Substitutions in a minibinder against LptC

The starting design is a 93-residue minibinder that lays one of its β-strands alongside a strand of its target, the lipopolysaccharide export system protein LptC from Candidatus Nitrosacidococcus. Nothing here was measured: both the structures and the effects on binding are computed predictions.

Target sequence: MDNFISTEIDEQGLPHHTLSGPRMVHYSENDVIDVTTPYIVFYQKDISPKWSAISERGLTKGNSDRIFLIGKVVIHQLDENGIEMDDMTIFTRNVRIELEKKYAETSQPTTMLSPSGRTDSVGARLYFNEDRVELISQVKGDYVSTGKP

Starting binder: NKKNSSDDNIKVGHKGSRIDKDGDLHVTLRIEAENIFDAMLVFTKAQLPKPGEVKIKEKRVKDEKSGIEYDLLAFLTYNKKKKRYTLLVFASN

This is the structural model for those sequences.
């Protein structure tokens, strides 16, 4: 299957989230869905997209609320026009997404870029409905760019 | 009275409907649009069909005499427990 977009929409026609990518394969034997370079967007109730996540590969099941983003994962907050913000970006790996709760979790090394600088950790929890990122352990901040030779 | 149409470049057609043994409605749609992402506008600006589960087939049409680059196959389902629709749209490149 090539170039797809899957949209979950409430009874009033407002989007909850989208999942898109260049390819999706559905394995009927075990109901596994394998997505190439999945792109997820979470919406607010005013139809504004607020957060995006992209990875190298995604795995889910047809009835599952859960998507596993595999490999390198980039998560952005989106501006009012739906454009990814460079100064609200999280880089990590292997993220578990819970779609209904609009929640993400990883145990892997994580870098967060914000207007105040860079913060690194091991592990993160993201609460997209609250615009909140929780860094779990080994937290180290860097508020000034490292100079280059 | 009539639903408002705010995008003349998007055309939605029902290709088929069925009701499964659990009573869920499955709807297959044809969407003619300039790009695959225009399918999202169907739900924010167009009347929704009845709910059901969706199976996917891919169709793509490019016609140099038209502004429409995609003839999309879409599947719409409704989950009674979550009270939400899933619209799955395919195009080939």

The pairing is antiparallel. Tyr85, Leu87, Val89 and Ala91, on the binder's sixth strand, make backbone hydrogen bonds with the target's Ile9, Thr7, Ile5 and Asn3, respectively. At one end, the binder's Tyr78, Lys83 and Arg84 face an acidic stretch of the target running from Glu8 to Glu11. At the other, its Leu88 and Phe90 rest on the target's Phe4 and Met24. Each variant is made from, and compared with, the best design so far, which I call the template.

1. R84E reverses the charge of a sixth-strand arginine that forms salt bridges with the target's Glu8 and Glu100 and lies against its Ile9, Asp10 and His16. Introducing it is predicted to lower binding sharply. The variant has no reliable placement on the target, so there are no new contacts to read. The likely cause is electrostatic, since a carboxylate would be repelled by the same acidic groups that attract the arginine.

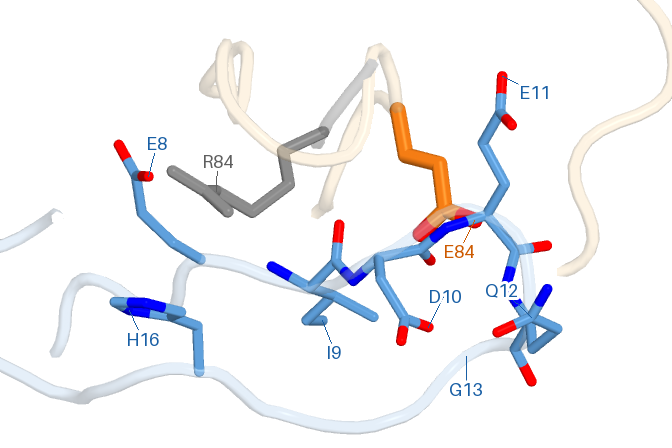
R84E in superposed designs near the target's Glu8, Asp10 and His16, with the old side chain gray, the new one orange and target residues blue. The close-ups each come from a single predicted structure, whose polar contacts are dashed; the text goes by what most predictions agree on, which may be fewer bonds.

2. T86H replaces a threonine, further along that strand, that hydrogen bonds to the target's Glu8. This variant is predicted to bind about as tightly as the template. The histidine lies against Glu8 and hydrogen bonds to the target's Ser6 instead. The pose shifts, so that the binder's Leu87 gains contact with the target's Thr7 while its Leu88 leaves Phe4. The gains and losses seem to cancel, and the template keeps its threonine.

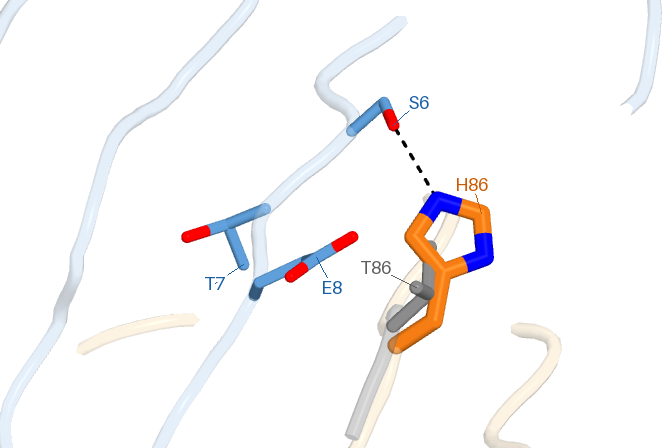
T86H beside the target's Ser6, Thr7 and Glu8.

3. Y85E changes a residue whose backbone pairs with the target's Ile9 and which also rests against Glu11. The predicted verdict is an impaired binder, and no dependable pose emerges. Glutamate could make the same backbone bond in principle, which points to the side chain. Losing the ring may weaken the packing that supports this strand, and a negative charge near the target's Asp10 and Glu11 probably adds to the cost.

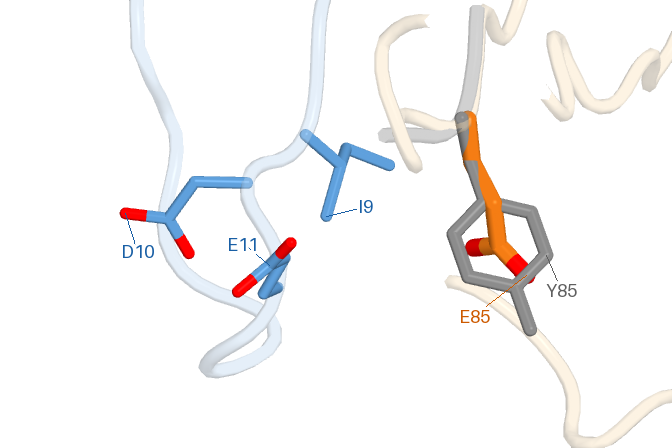
Y85E with the target's Ile9, Asp10 and Glu11.

4. L88Y puts an aromatic ring in place of the sixth-strand leucine that sits on the target's Phe4, Ser6 and Met24. It leaves the modelled hold on the target looser, and the docking becomes uncertain. A largely hydrophobic patch might seem to invite a ring, but tyrosine is longer and more rigid than leucine and carries a hydroxyl that needs a partner. I suspect it fits the space poorly.

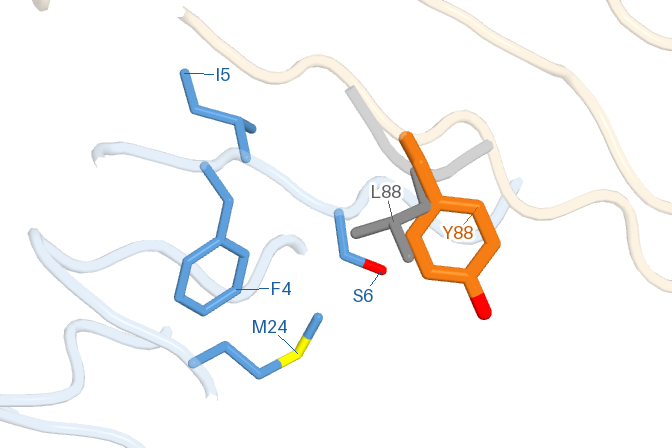
L88Y and the target's Phe4, Ile5, Ser6 and Met24.

5. Y85A and V89Y together alter the residues that pair with the target's Ile9 and Ile5, shrinking the first and enlarging the second. For predicted binding, the combination is strongly detrimental, leaving no trustworthy pose. Alanine removes the ring at position 85, as glutamate did, while tyrosine may crowd a site that held a compact, strand-favoring valine. The effect cannot be divided between them.

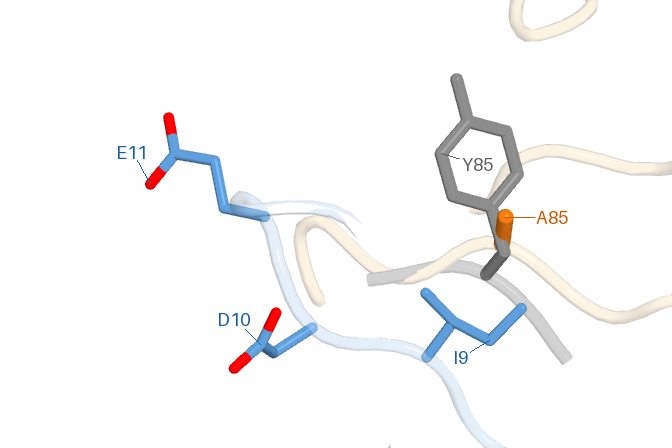
Y85A, with the target's Ile9, Asp10 and Glu11 drawn.

6. E58D shortens a side chain on the binder's fourth strand, and N93V makes its C-terminal residue hydrophobic. Neither original residue has a steady contact with the target. The pair comes out as affinity-reducing in the prediction, with no well-defined complex. The contacts do not explain this, though aspartate is generally a poor strand former and an effect on the binder's own fold is possible.

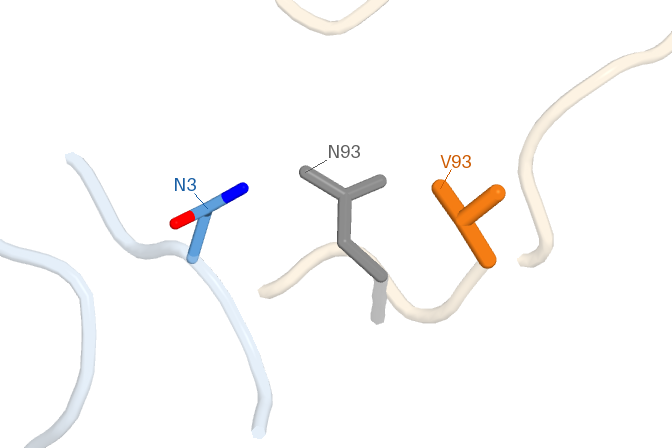
N93V near the target's Asn3.

7. K83V and A91G act at opposite ends of the sixth strand, where the lysine lies against the target's Glu11 and the alanine pairs with its Asn3. Introducing both is expected to lower binding greatly, and the binder's position is left unresolved. Valine gives up a long, positive side chain beside an acidic loop, while glycine's flexibility could fray the end of the pairing. Either or both may be responsible.

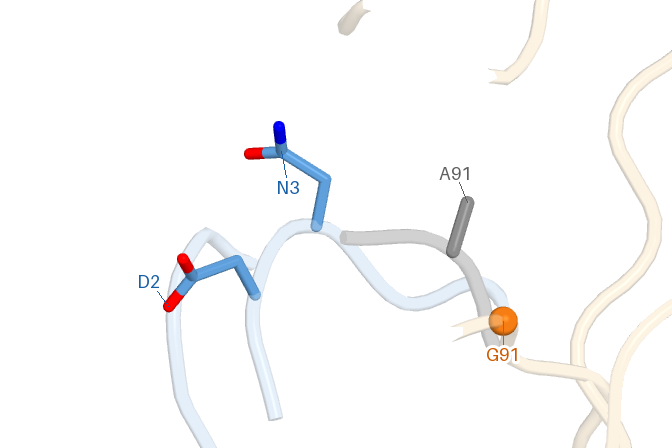
A91G next to the target's Asp2 and Asn3.

8. K82E reverses the charge of a loop lysine that only grazes the target's Asp65 and Glu100, and A91E places a second glutamate in the position paired with the target's Asn3. This variant is predicted to bind less tightly than the template. It has no convincing pose. Both substitutions bring negative charge toward acidic parts of the target, including Asp2 near its N-terminus, so repulsion is plausible, though neither is tested alone.

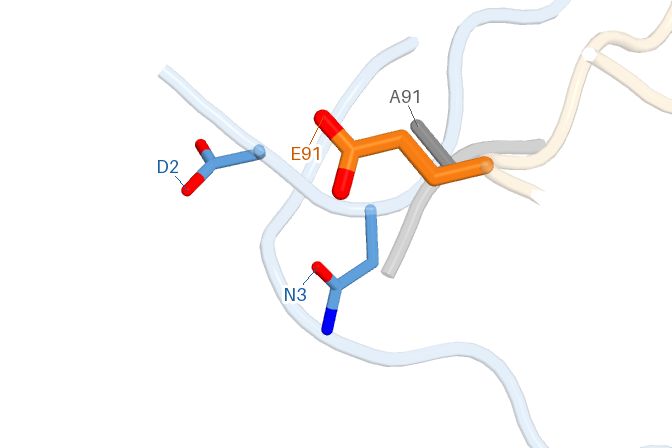
A91E alongside the target's Asp2 and Asn3.

9. I36W enlarges a third-strand residue that touches the target's Asn3, while R84P replaces the arginine bridging its Glu8 and Glu100. The computed verdict is a severely impaired binder, which cannot be placed with any certainty. Proline cannot form those salt bridges, and with no amide hydrogen and a constrained backbone it suits a strand badly. That could be enough, but the tryptophan's share is unknown.

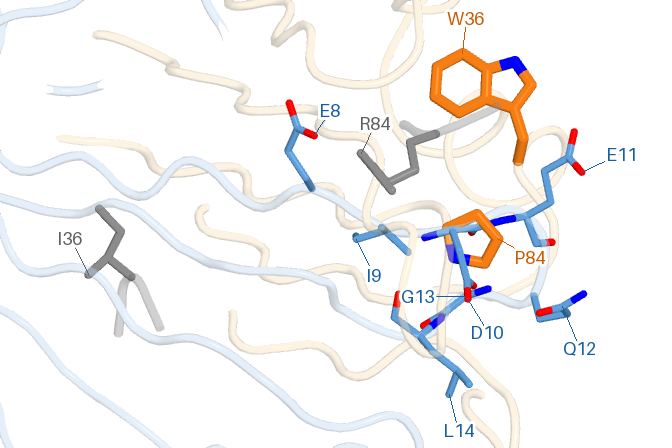
R84P and I36W in superposed designs, with the target's Glu8 through Leu14 drawn.

10. Y78G removes the side chain of a fifth-strand tyrosine that hydrogen bonds to the target's Glu11. It leaves the predicted hold far looser, without a settled pose. The tyrosine reaches the target from outside the pairing strand and may act as a brace. Glycine loses that reach and could also destabilize the binder's sheet, so the cost need not come from the hydrogen bond alone.

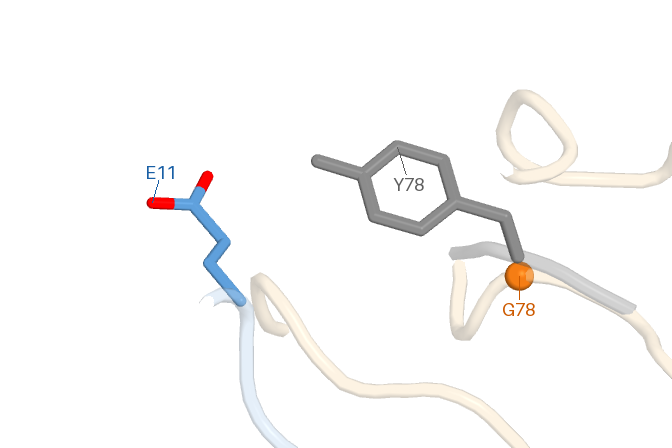
Y78G and the target's Glu11.

11. Y78L puts leucine at that same Glu11 contact, and L88Y accompanies it over the target's Phe4, Ser6 and Met24. For modelled binding, the pair is highly detrimental, and again no reliable complex forms. L88Y alone gave a smaller predicted loss, which suggests that Y78L adds harm of its own. Leucine offers hydrophobic bulk but, like glycine, has no side-chain donor for the target's carboxylate.

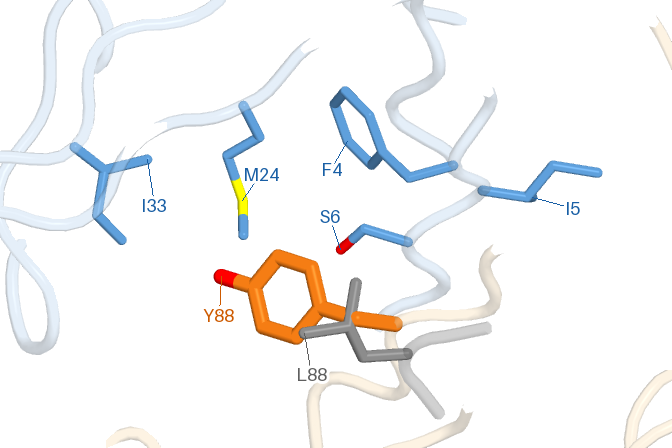
L88Y with the target's Phe4, Ser6, Met24 and Ile33.

12. H14V changes a histidine on the binder's first strand that makes no steady contact with the target. The prediction marks it as strongly affinity-enhancing, and this variant becomes the template. The pose shifts, and Val14 now sits against the target's Ile5, Thr7 and Thr18, with a backbone hydrogen bond to its Tyr43. The binder's Val12 also reaches the target's Ile5, while its Ser17 and Arg18 hydrogen bond to the backbone of the target's Gly13. A compact, β-branched hydrophobic residue probably lets the first strand settle onto this surface, giving the binder a second foothold.

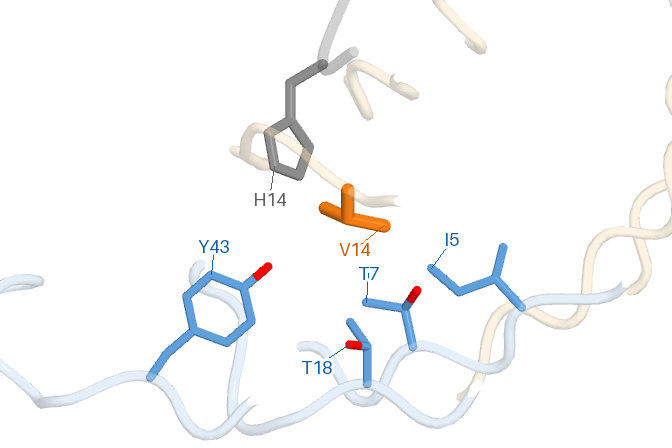
H14V in superposed designs, among the target's Ile5, Thr7, Thr18 and Tyr43.

13. L25I and L87K are made on the Val14 template. Leu25, on the second strand, touches the target's Ile9, and Leu87 pairs with its Thr7. Introducing them is predicted to lower binding steeply, and no pose can be trusted. Lysine would put a charge close to the hydrophobic Ile9, which seems the likelier problem, but isoleucine's different branching could also disturb the packing.

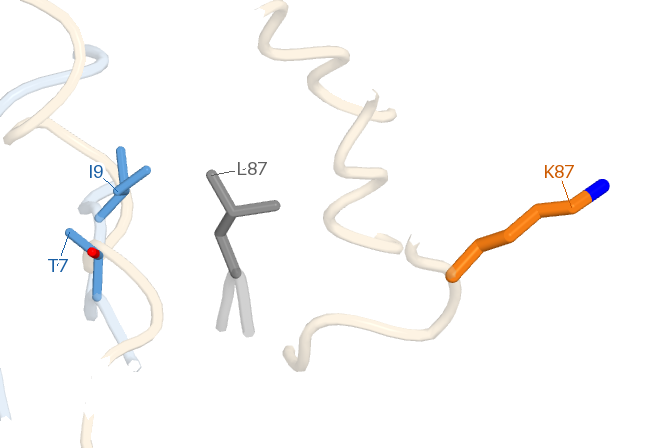
L87K in superposed designs, by the target's Thr7 and Ile9.

14. R84E is now tried with Val14 present, where the arginine still bridges the target's Glu8 and Glu100 and lies against Ile9, Asp10 and His16. The variant is expected to bind far less tightly than the template, and its placement is indeterminate. The added first-strand contacts apparently cannot make up for a charge reversal within this acidic cluster.

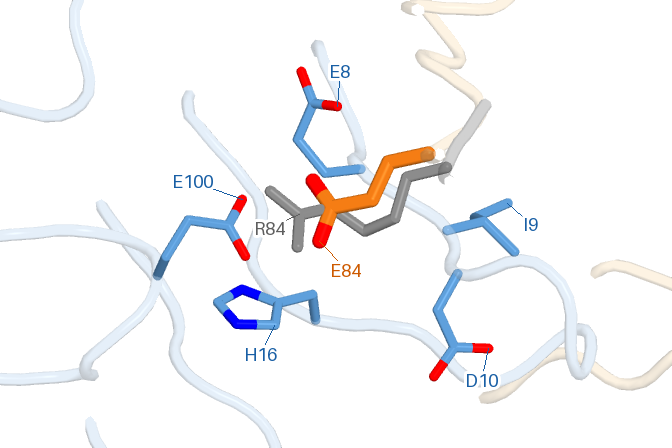
R84E amid the target's Glu8, Ile9, Asp10, His16 and Glu100.

15. K83N swaps the lysine resting on the target's Glu11 for a shorter, neutral amide. The predicted verdict is a weaker binder. Asn83 keeps that contact and adds a hydrogen bond to Glu11, while the binder's Arg84 gains one to the target's His16 and its Val89 meets Ile5. However, the binder's Tyr78 loses Glu11 altogether, and Arg84 loses its salt bridge with Glu8. The new hydrogen bonds seem poor compensation for a positive charge and the disturbed neighboring contacts.

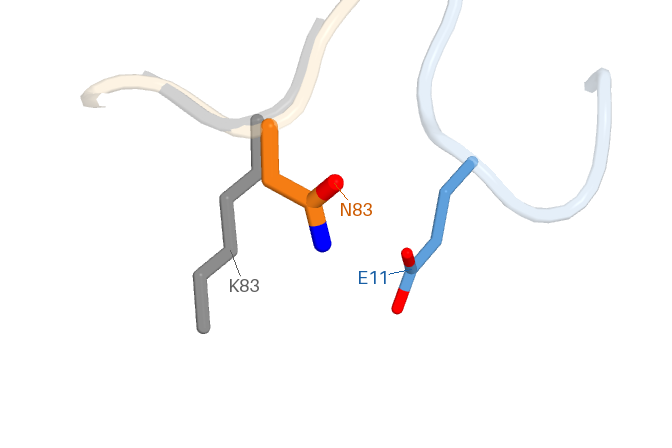
K83N beside the target's Glu11.

16. K83V puts valine at the same Glu11 contact, and L87F enlarges the residue paired with the target's Thr7. Together they leave the computed hold much looser, with no credible pose. Every variant lacking Lys83 has fared worse, consistent with a preference for its charge. The phenylalanine may also crowd the surface around the target's Ile9, but its effect is not isolated.

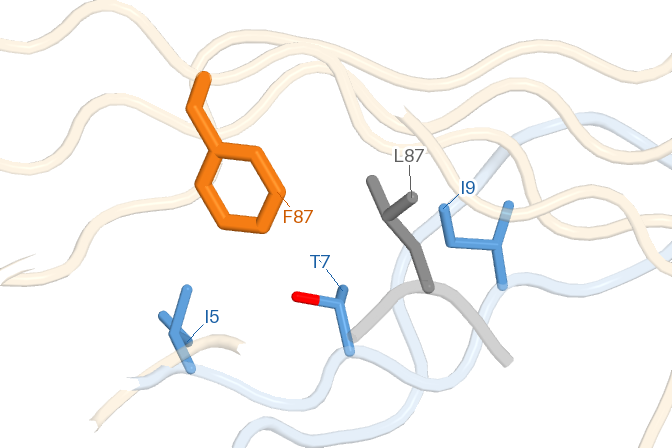
L87F in superposed designs, near the target's Ile5, Thr7 and Ile9.

17. N9Y replaces a loop asparagine that just brushes the target's Asn3, and A91I enlarges the residue whose backbone pairs with that same Asn3. For predicted binding, the combination is beneficial, and both substitutions pass into the template. Tyr9 only skims the target's Pro22 and Thr37, and Ile91 keeps the backbone bond. The binder's Lys11 gains contact with the target's Tyr39, its Val89 with Ile5, and its Phe90 with Met1 in place of Asp2. Isoleucine favors strand geometry more than alanine, glycine or glutamate and may steady this end of the pairing, although the credit belongs to the two substitutions jointly.

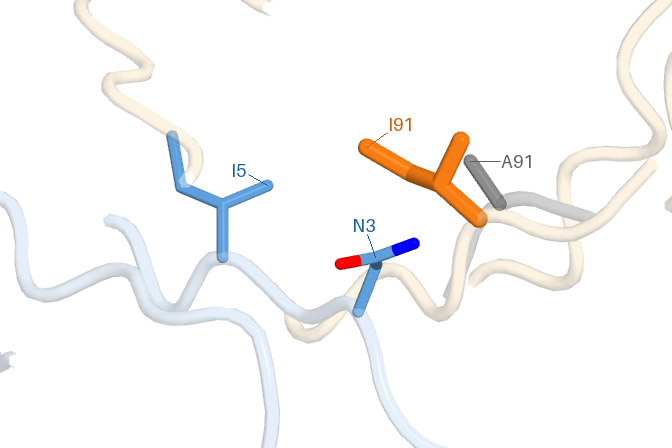
A91I with the target's Asn3 and Ile5.

18. Y85V puts a small, β-branched residue at the position paired with the target's Ile9. It is affinity-reducing in the model and is not retained. The backbone bond survives, but the binder's Tyr78 loses its hydrogen bond and packing with the target's Glu11, and its Thr86 no longer packs against Glu8. Since valine suits strands well, I infer that the tyrosine ring helps position its neighbors, which would also fit the glutamate and alanine variants.

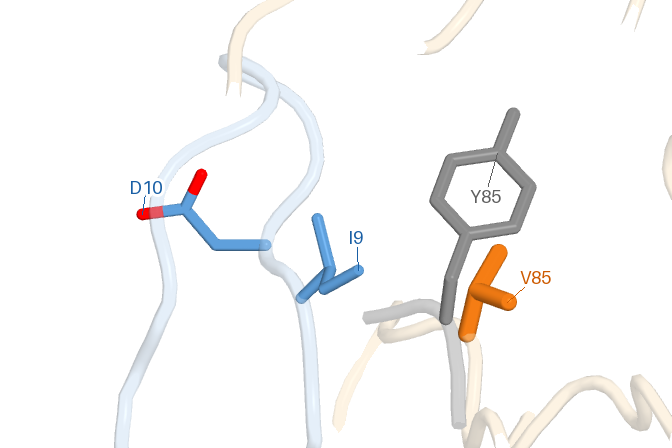
Y85V next to the target's Ile9 and Asp10.

The best design overall is variant 17, carrying N9Y, H14V and A91I. It is predicted to bind far better than the starting design, and its modelled interface is well defined.

Final binder: NKKNSSDDYIKVGVKGSRIDKDGDLHVTLRIEAENIFDAMLVFTKAQLPKPGEVKIKEKRVKDEKSGIEYDLLAFLTYNKKKKRYTLLVFISN

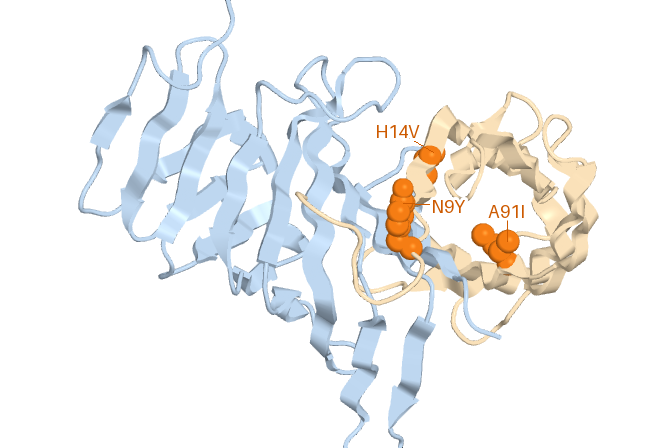
The whole final complex, with the target pale blue, the binder pale orange and the side chains that differ from the start as orange spheres.

The predictions favor a binder that pairs with the target from Asn3 to Ile9, using its own positions 85, 87, 89 and 91. The preferred set is Tyr85, Leu87, Val89 and Ile91, though only position 85 was varied alone. Over the target's Phe4, Ser6 and Met24, the best design retains Leu88 and Phe90, and tyrosine at 88 is disfavored. Position 86 accepts either threonine or histidine.

Facing the target's Glu8, Asp10, Glu11 and Glu100, the predictions favor positive charge and hydrogen bond donors: Arg84 above all, with Lys83 and Tyr78, and with Lys82 also bridging to Glu100 in the final model. They also favor a compact hydrophobic residue at binder position 14, which ends up against the target's Pro15 and Tyr43 as part of a second contact surface along the first strand. They argue against acidic side chains near the target's carboxylates, glycine or proline in the contacting strands, and giving up the rings of the binder's Tyr78 and Tyr85.